# Reading the interface of a minibinder against glutaredoxin 1

The starting design is a 91-residue minibinder that lays a loop and two helices against glutaredoxin 1 from Rickettsia felis.

Target sequence: MNKAILHTIIIYTLASCPYCIKAKALLDEKNVVYEEIEVSNFTQEEKEKFIKKSGGKKTVPQIFIDNIHVGGCDALFDLEKEGRLDKLLEGQPKKKMPAAGA

Starting binder: GPPPPGEYDMEEESEREEEISERVYDAIRGLDFREQYRRAKELLSRELPSYARMYEDIDRTGSMSERALRLFVEYLLESFEEIKEARRRRQ

In silico complex, binder last:
Amino acid sequence: MNKAILHTIIIYTLASCPYCIKAKALLDEKNVVYEEIEVSNFTQEEKEKFIKKSGGKKTVPQIFIDNIHVGGCDALFDLEKEGRLDKLLEGQPKKKMPAAGA
Amino acid sequence: GPPPPGEYDMEEESEREEEISERVYDAIRGLDFREQYRRAKELLSRELPSYARMYEDIDRTGSMSERALRLFVEYLLESFEEIKEARRRRQ
């Protein structure tokens, strides 16, 4: 049993957001478990808290790994291009392989 | 001004974007992956600047493997289906 709060990935999204979809595709390719939080129904208080923890950004996606703000889609892909994303994702829970065709 | 590349305004609400998303979903949901990707890219790039920019970034960087593109299409369909359902609930 892991202290799961310390090994978490959270991505804030909107359904219509193309970069949110792109970012999720990369995370799924890495086979890591993440929590998605849609911002469409945030109260004003929730929006203010989100913006504050996102460094003042009013945009999605916003990605947090182990409660550290990584940034958005471009930041995630920059880490991948630099060869640093796999290291950052070490220790994260992995998704189960789906039952292929069976 | 518009958000930086790779970012989407969290307060962006557009009936036009949702209408286009629903149309794209209906147009591609029965196609195989290659046609879903190609057709969605064509329709979305034509109608929605945020998608056009995102597809240009993918083309320019070569940043997504075929597996990642398949996952992208799956999430696109899920997101657009959710938009379609939400629109019906509001009517």

In the binder's loop, Tyr8 and Met10 form backbone hydrogen bonds with target Val60 and Lys58, respectively. Binder helix 3 covers target Pro18, Tyr19 and Lys22, while helix 4 runs past target Ala25 and the acidic Asp28, Glu29 and Glu38.

All structures and outcomes here are predictions, with no binding experiments behind them. Each variant is built on the running best and compared with it.

## Methionine at 8, serine at 72

What happens with methionine in place of Tyr8 and serine in place of Phe72? The variant scores about level with the start and is not kept.

Met8 retains the backbone bond to target Val60 but loses contact with Leu14, Ser16 and Pro18. Ser72 only grazes target Ile21 and Ala25. A new backbone bond from binder Gly6 to target Cys73 may offset some of the lost packing.

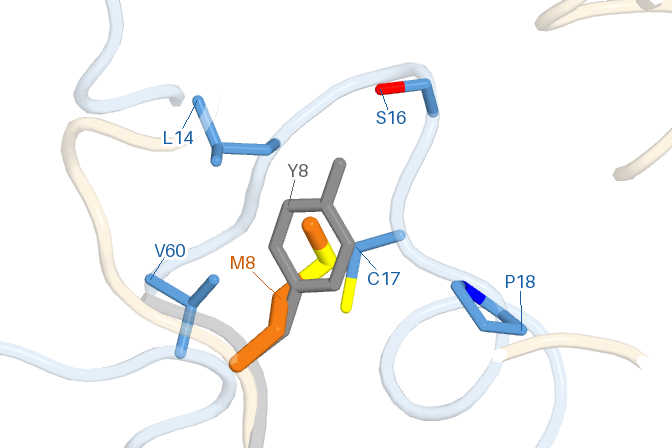
Methionine (orange) in place of Tyr8 (gray), with target Leu14, Cys17, Pro18 and Val60 in blue. Dashes in these pictures mark polar contacts in a single prediction; the text follows the consensus of the predictions, so the two can differ.

## Proline at 67, leucine at 83

How about proline in place of Arg67 and leucine in place of Ile83? The predicted effect is negative.

Position 67 loses its hydrogen bond to the backbone of target Glu29, and Leu83 touches target Ser16 but no longer Ala15. Proline might also disturb helix 4, though either mutation could be responsible.

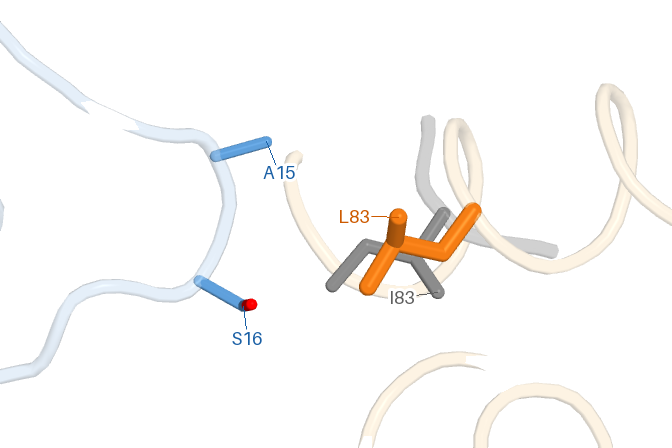
Leucine in place of Ile83, beside target Ala15 and Ser16.

## Arginine at 51, tryptophan at 72

What follows from arginine in place of Tyr51 and tryptophan in place of Phe72? The modelled interface deteriorates sharply.

Arg51 hydrogen-bonds to target Ser16 but gives up the packing against Pro18. Trp72 now reaches that proline, while binder Tyr8 loses it. Disrupted aromatic packing around this nonpolar ring is a plausible cause.

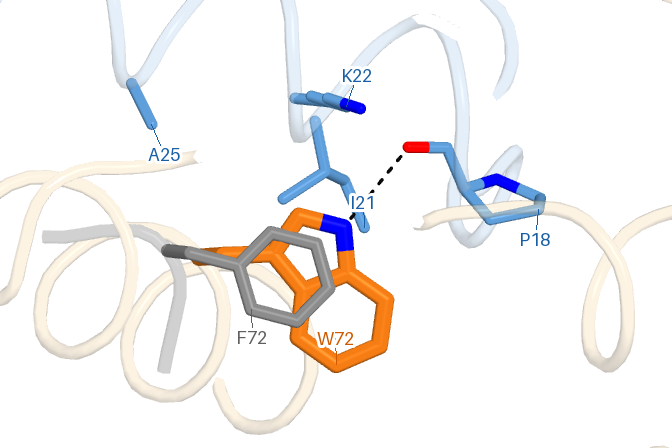
Tryptophan in place of Phe72, near target Pro18, Ile21 and Lys22.

## Arginine at 10, tyrosine at 67

Where does the design land with arginine in place of Met10 and tyrosine in place of Arg67? It scores far below the running best.

Met10 nestles among target Val39, Lys47, Phe50, Ile51 and Lys58, whereas Arg10 touches only Leu14. This largely greasy pocket probably suits a charged group poorly. Tyr67 also loses the hydrogen bond to target Glu29, so the cost may be shared.

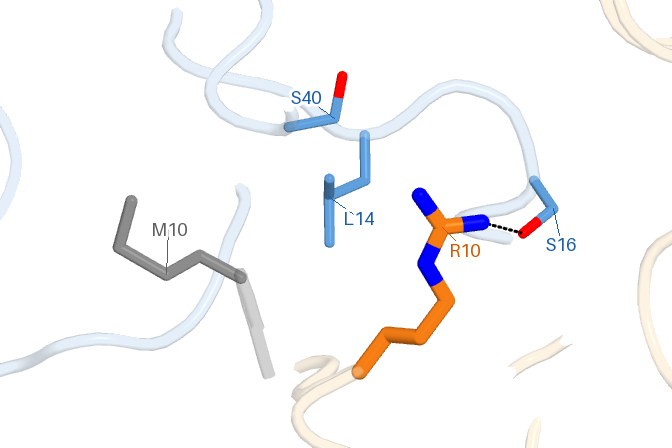
Arginine in place of Met10, with the old binder laid onto the new pose, near target Leu14, Ser16 and Ser40.

## Glutamate at 8, phenylalanine at 76

And glutamate in place of Tyr8, with phenylalanine in place of Leu76? Predicted affinity is much lower.

Glu8 loses target Leu14 and Ser16, while position 76 only brushes target Ile21 before and after. Since the earlier Met8 variant holds level, the trouble may be a charge in nonpolar surroundings more than the missing ring. An effect of Phe76 cannot be excluded.

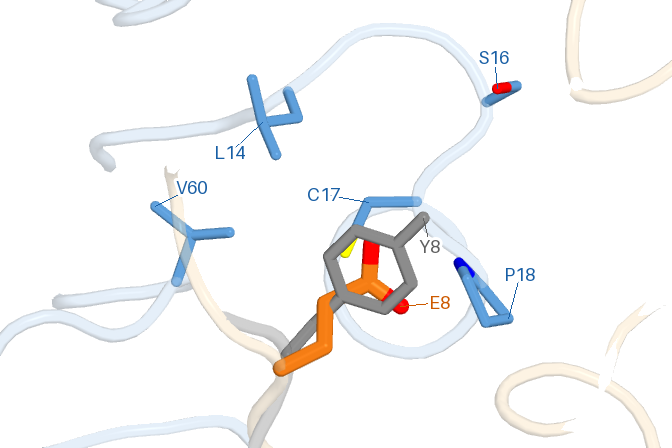
Glutamate in place of Tyr8, near target Leu14, Cys17, Pro18 and Val60.

## Leucine at 10

What does leucine in place of Met10 do? It is expected to hurt.

Leu10 keeps the backbone bond to target Lys58 and gains Val60, but loses Lys47 and Ile51. The shorter, branched side chain may fill the pocket less well in this particular design.

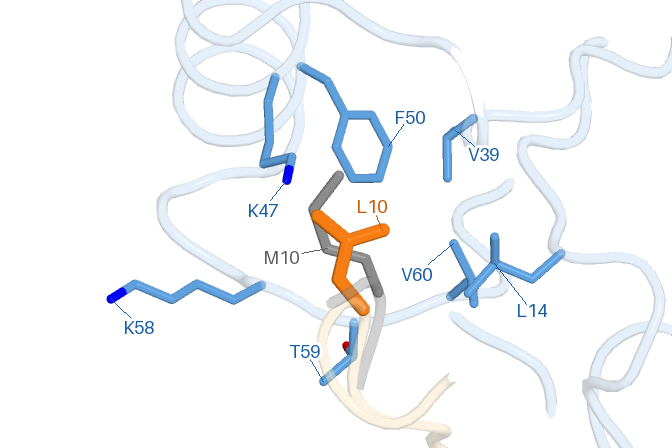
Leucine in place of Met10, among target Val39, Lys47, Phe50 and Lys58.

## Glutamate at 68

How does glutamate in place of Ala68 fare? The variant scores below the running best.

Alanine scarcely meets target Ala25 and Glu29, while glutamate forms a salt bridge with Lys22. But the pose shifts, and binder Glu7 and Tyr8 lose their hydrogen bonds to target Thr59 and Ser16. The new bridge apparently costs more elsewhere than it supplies.

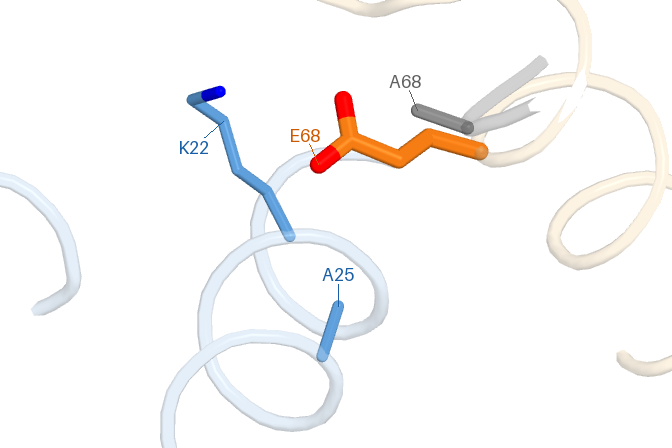
Glutamate in place of Ala68, with the old binder laid onto the new pose, near target Lys22 and Ala25.

## Isoleucine at 54

What would you expect from isoleucine in place of Met54? The modelled interface deteriorates.

Ile54 still rests against target Pro18 and Tyr19, but loses Lys22 and the hydrogen bond to Tyr19. Methionine's flexible, unbranched chain may span this patch better.

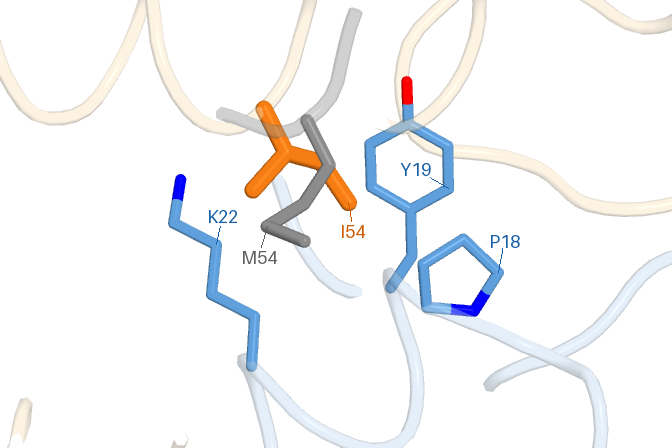
Isoleucine in place of Met54, beside target Pro18, Tyr19 and Lys22.

## Threonine at 9, alanine at 53

What comes of threonine in place of Asp9 and alanine in place of Arg53? Predicted affinity is lower.

Both positions only skim the target before and after, so their own contacts do not explain the result. Elsewhere, binder Glu7, Met10 and Tyr75 each lose some packing.

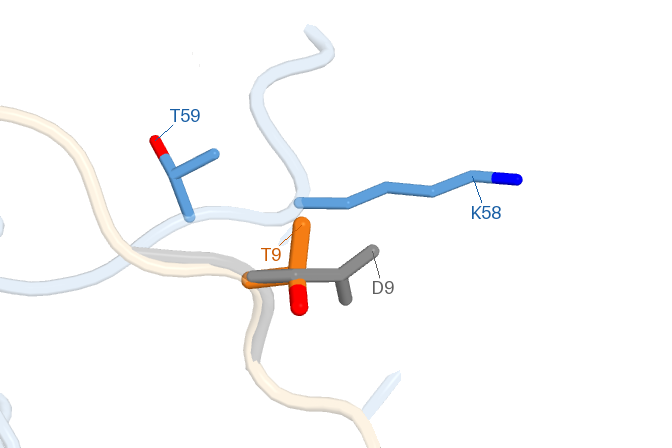
Threonine in place of Asp9, near target Lys58 and Thr59.

## Arginine at 82

Which way does arginine in place of Glu82 move things? The predicted effect is positive, and this variant becomes the running best.

Glu82 holds a negative charge close to target Glu38. Arginine turns that likely repulsion into a salt bridge, which seems to outweigh having the target's positive Lys24 nearby.

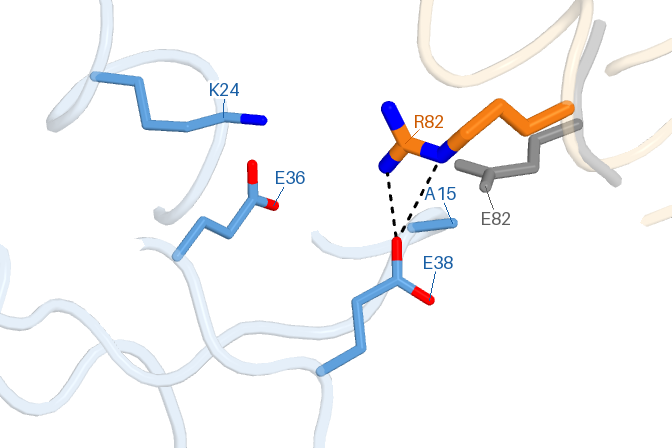
Arginine in place of Glu82, near target Lys24, Glu36 and Glu38.

## Tryptophan at 51, aspartate at 63

What about tryptophan in place of Tyr51 and aspartate in place of Ser63? The modelled interface improves, and both mutations are carried forward alongside Arg82.

Trp51 preserves the hydrogen bond to the backbone of target Ser16 and the contact with Pro18, and its larger ring reaches Ile21. Asp63 stays against target Phe77 and adds a salt bridge with Lys22. Either gain, or both, could account for the result.

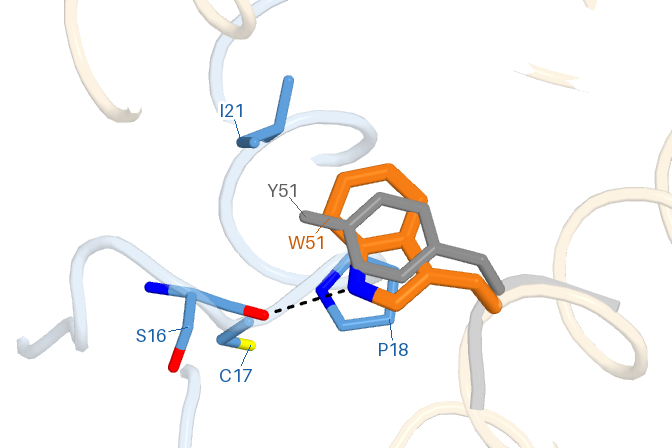
Tryptophan in place of Tyr51, beside target Ser16, Pro18 and Ile21.

## Methionine at 67

Does methionine in place of Arg67 make a difference? Predicted affinity is about the same, so arginine stays.

Met67 still leans on target Glu29 but makes no hydrogen bond to its backbone, which suggests that this bond contributes little.

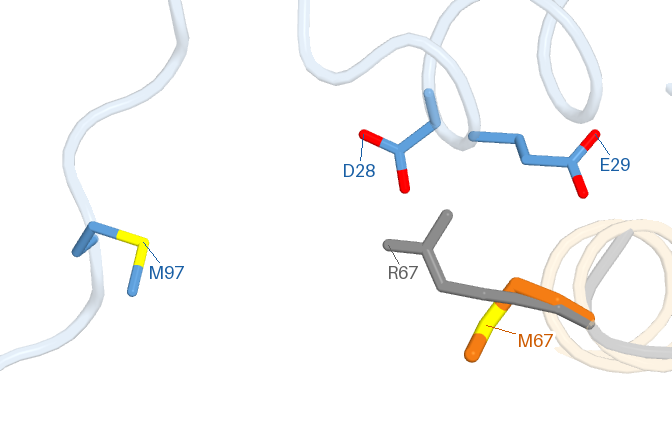
Methionine in place of Arg67, near target Asp28 and Glu29.

## Histidine at 51, arginine at 75

What results from histidine in place of Trp51 and arginine in place of Tyr75? The predicted effect is roughly neutral, and the pair is not kept.

His51 holds target Ser16 and Pro18 but loses Ile21. Arg75 trades tyrosine's packing and hydrogen bonds for a salt bridge with target Asp28. A level result can mean two negligible changes or two that cancel.

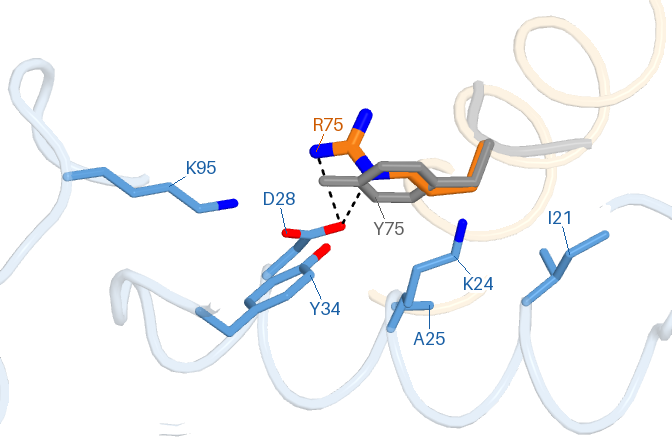
Arginine in place of Tyr75, near target Lys24, Asp28, Tyr34 and Lys95.

## Arginine at 75

And arginine in place of Tyr75 by itself? This variant scores above the running best and replaces it.

The salt bridge with target Asp28 appears worth more than tyrosine's packing against Lys24 and Asp28 and its hydrogen bonds to Asp28 and Tyr34, even with the target's Lys95 close by. The comparison also implies that His51 cancels this gain in the previous variant.

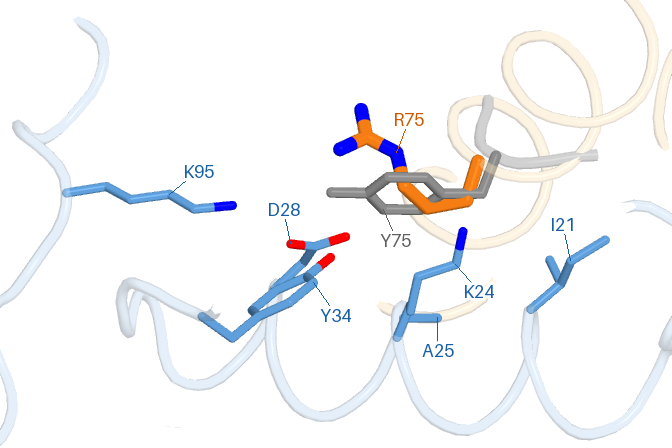
Arginine in place of Tyr75, with target Asp28, Tyr34 and Lys95.

## Methionine at 57, tyrosine at 75

How does the design respond to methionine in place of Asp57 and tyrosine in place of Arg75? The pair is expected to hurt.

Met57 loses the hydrogen bond to target Tyr19, and Tyr75 gives up the salt bridge with target Asp28. Undoing the previous gain probably explains at least part of the drop, leaving the role of position 57 uncertain.

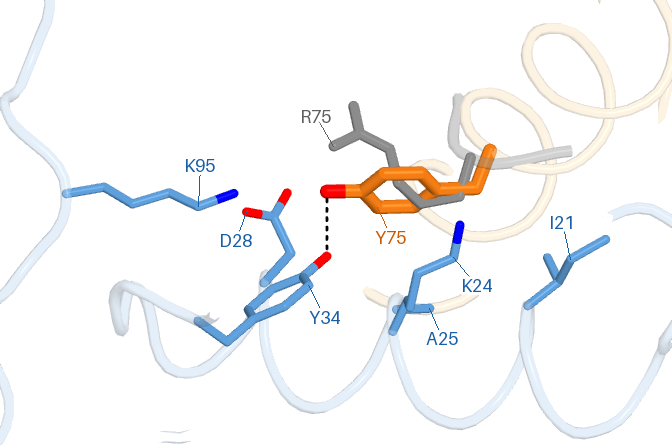
Tyrosine in place of Arg75, near target Lys24, Asp28 and Tyr34.

## Aspartate at 13, tyrosine at 71

What do aspartate in place of Glu13 and tyrosine in place of Leu71 bring? The variant scores about even, and neither is retained.

Position 13 loses only a glancing contact with target Ser40. Tyr71 covers target Ala25, Asp28 and Glu29 just as leucine does, so its ring seems to add little.

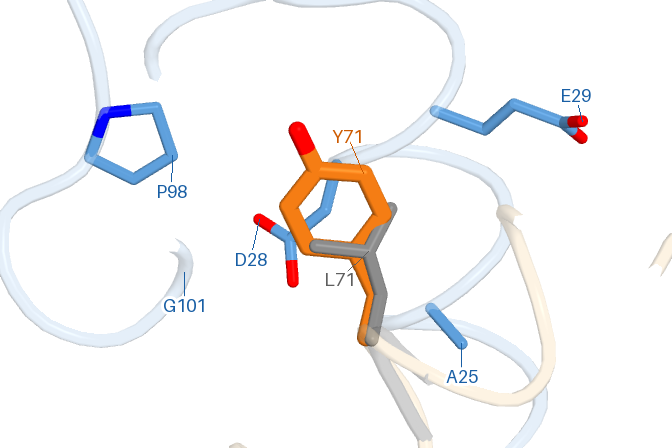
Tyrosine in place of Leu71, beside target Ala25, Asp28 and Glu29.

## Leucine at 10, revisited

What does leucine in place of Met10 do in the present running best? Predicted affinity is essentially unchanged, and methionine stays.

Leu10 again misses target Ile51 and keeps Val39, Phe50 and the backbone bond to Lys58. This time it also retains target Lys47, which may partly explain the milder outcome. A mutation's effect can depend on the design around it.

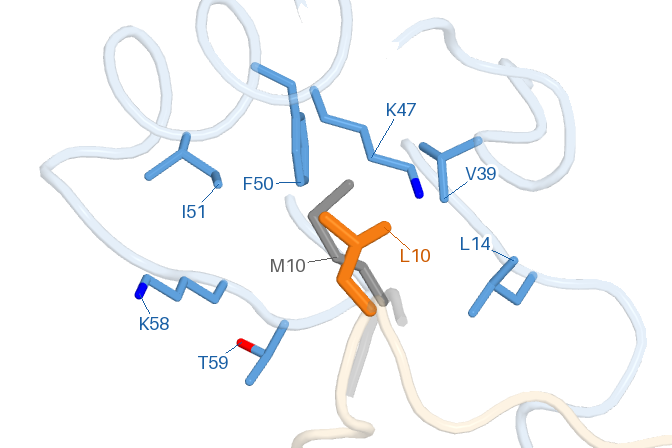
Leucine in place of Met10, among target Val39, Lys47, Phe50 and Ile51.

## Alanine at 79, methionine at 80

What happens with alanine in place of Ser79 and methionine in place of Phe80? The modelled interface holds about steady, and the running best stands.

Ala79 meets target Ala15 as serine does, while position 80 loses only a faint contact with that same residue.

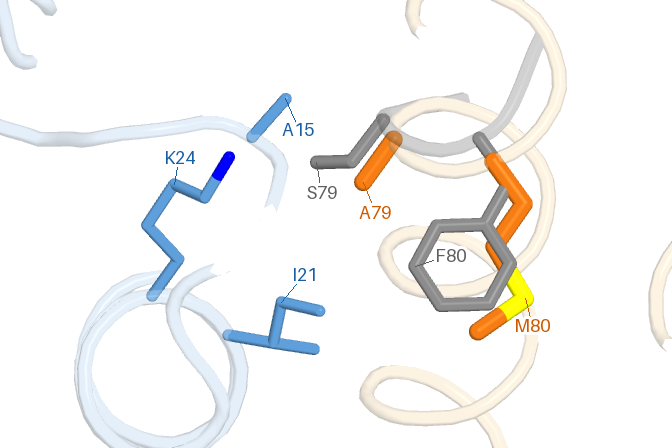
Alanine in place of Ser79 and methionine in place of Phe80, near target Ala15, Ile21 and Lys24.

## Trp51, Asp63, Arg75 and Arg82 together

The best design overall carries these four mutations. It scores far above the start, and its interface is predicted with confidence.

Final binder: GPPPPGEYDMEEESEREEEISERVYDAIRGLDFREQYRRAKELLSRELPSWARMYEDIDRTGDMSERALRLFVERLLESFERIKEARRRRQ

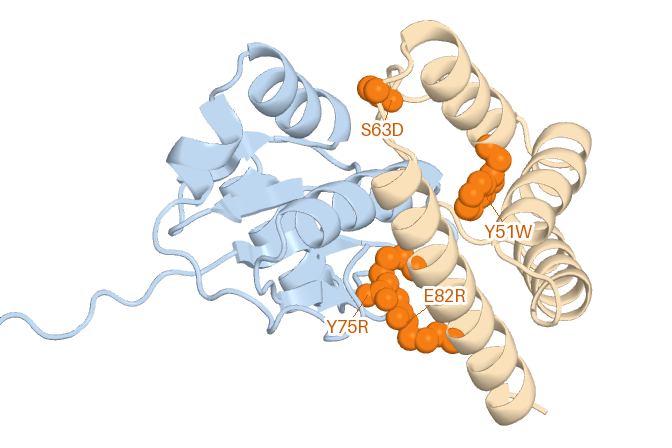
The final complex, with the target pale blue, the binder pale orange and the side chains that differ from the start as orange spheres.

So what does this target want from a binder? The predictions favor complementary charges: arginine at binder position 75 for target Asp28, and at 82 for target Glu36 and Glu38. They also favor tryptophan at 51 over target Pro18 and Ile21, together with aspartate at 63 for target Lys22, although the aspartate is never tested alone.

Flexible nonpolar side chains suit binder positions 10 and 54. Methionine is preferred, with leucine at 10 tolerated in one setting. Binder Tyr8 and Phe72 supply further packing, though they can be exchanged together for methionine and serine at little predicted cost. Positions 67, 71, 79 and 80 also show some latitude.

The predictions disfavor glutamate at binder positions 68 and 82, and isoleucine at 54. On the less certain evidence of paired mutations, they also argue against glutamate at 8, arginine at 10 or 51, proline at 67 and tryptophan at 72.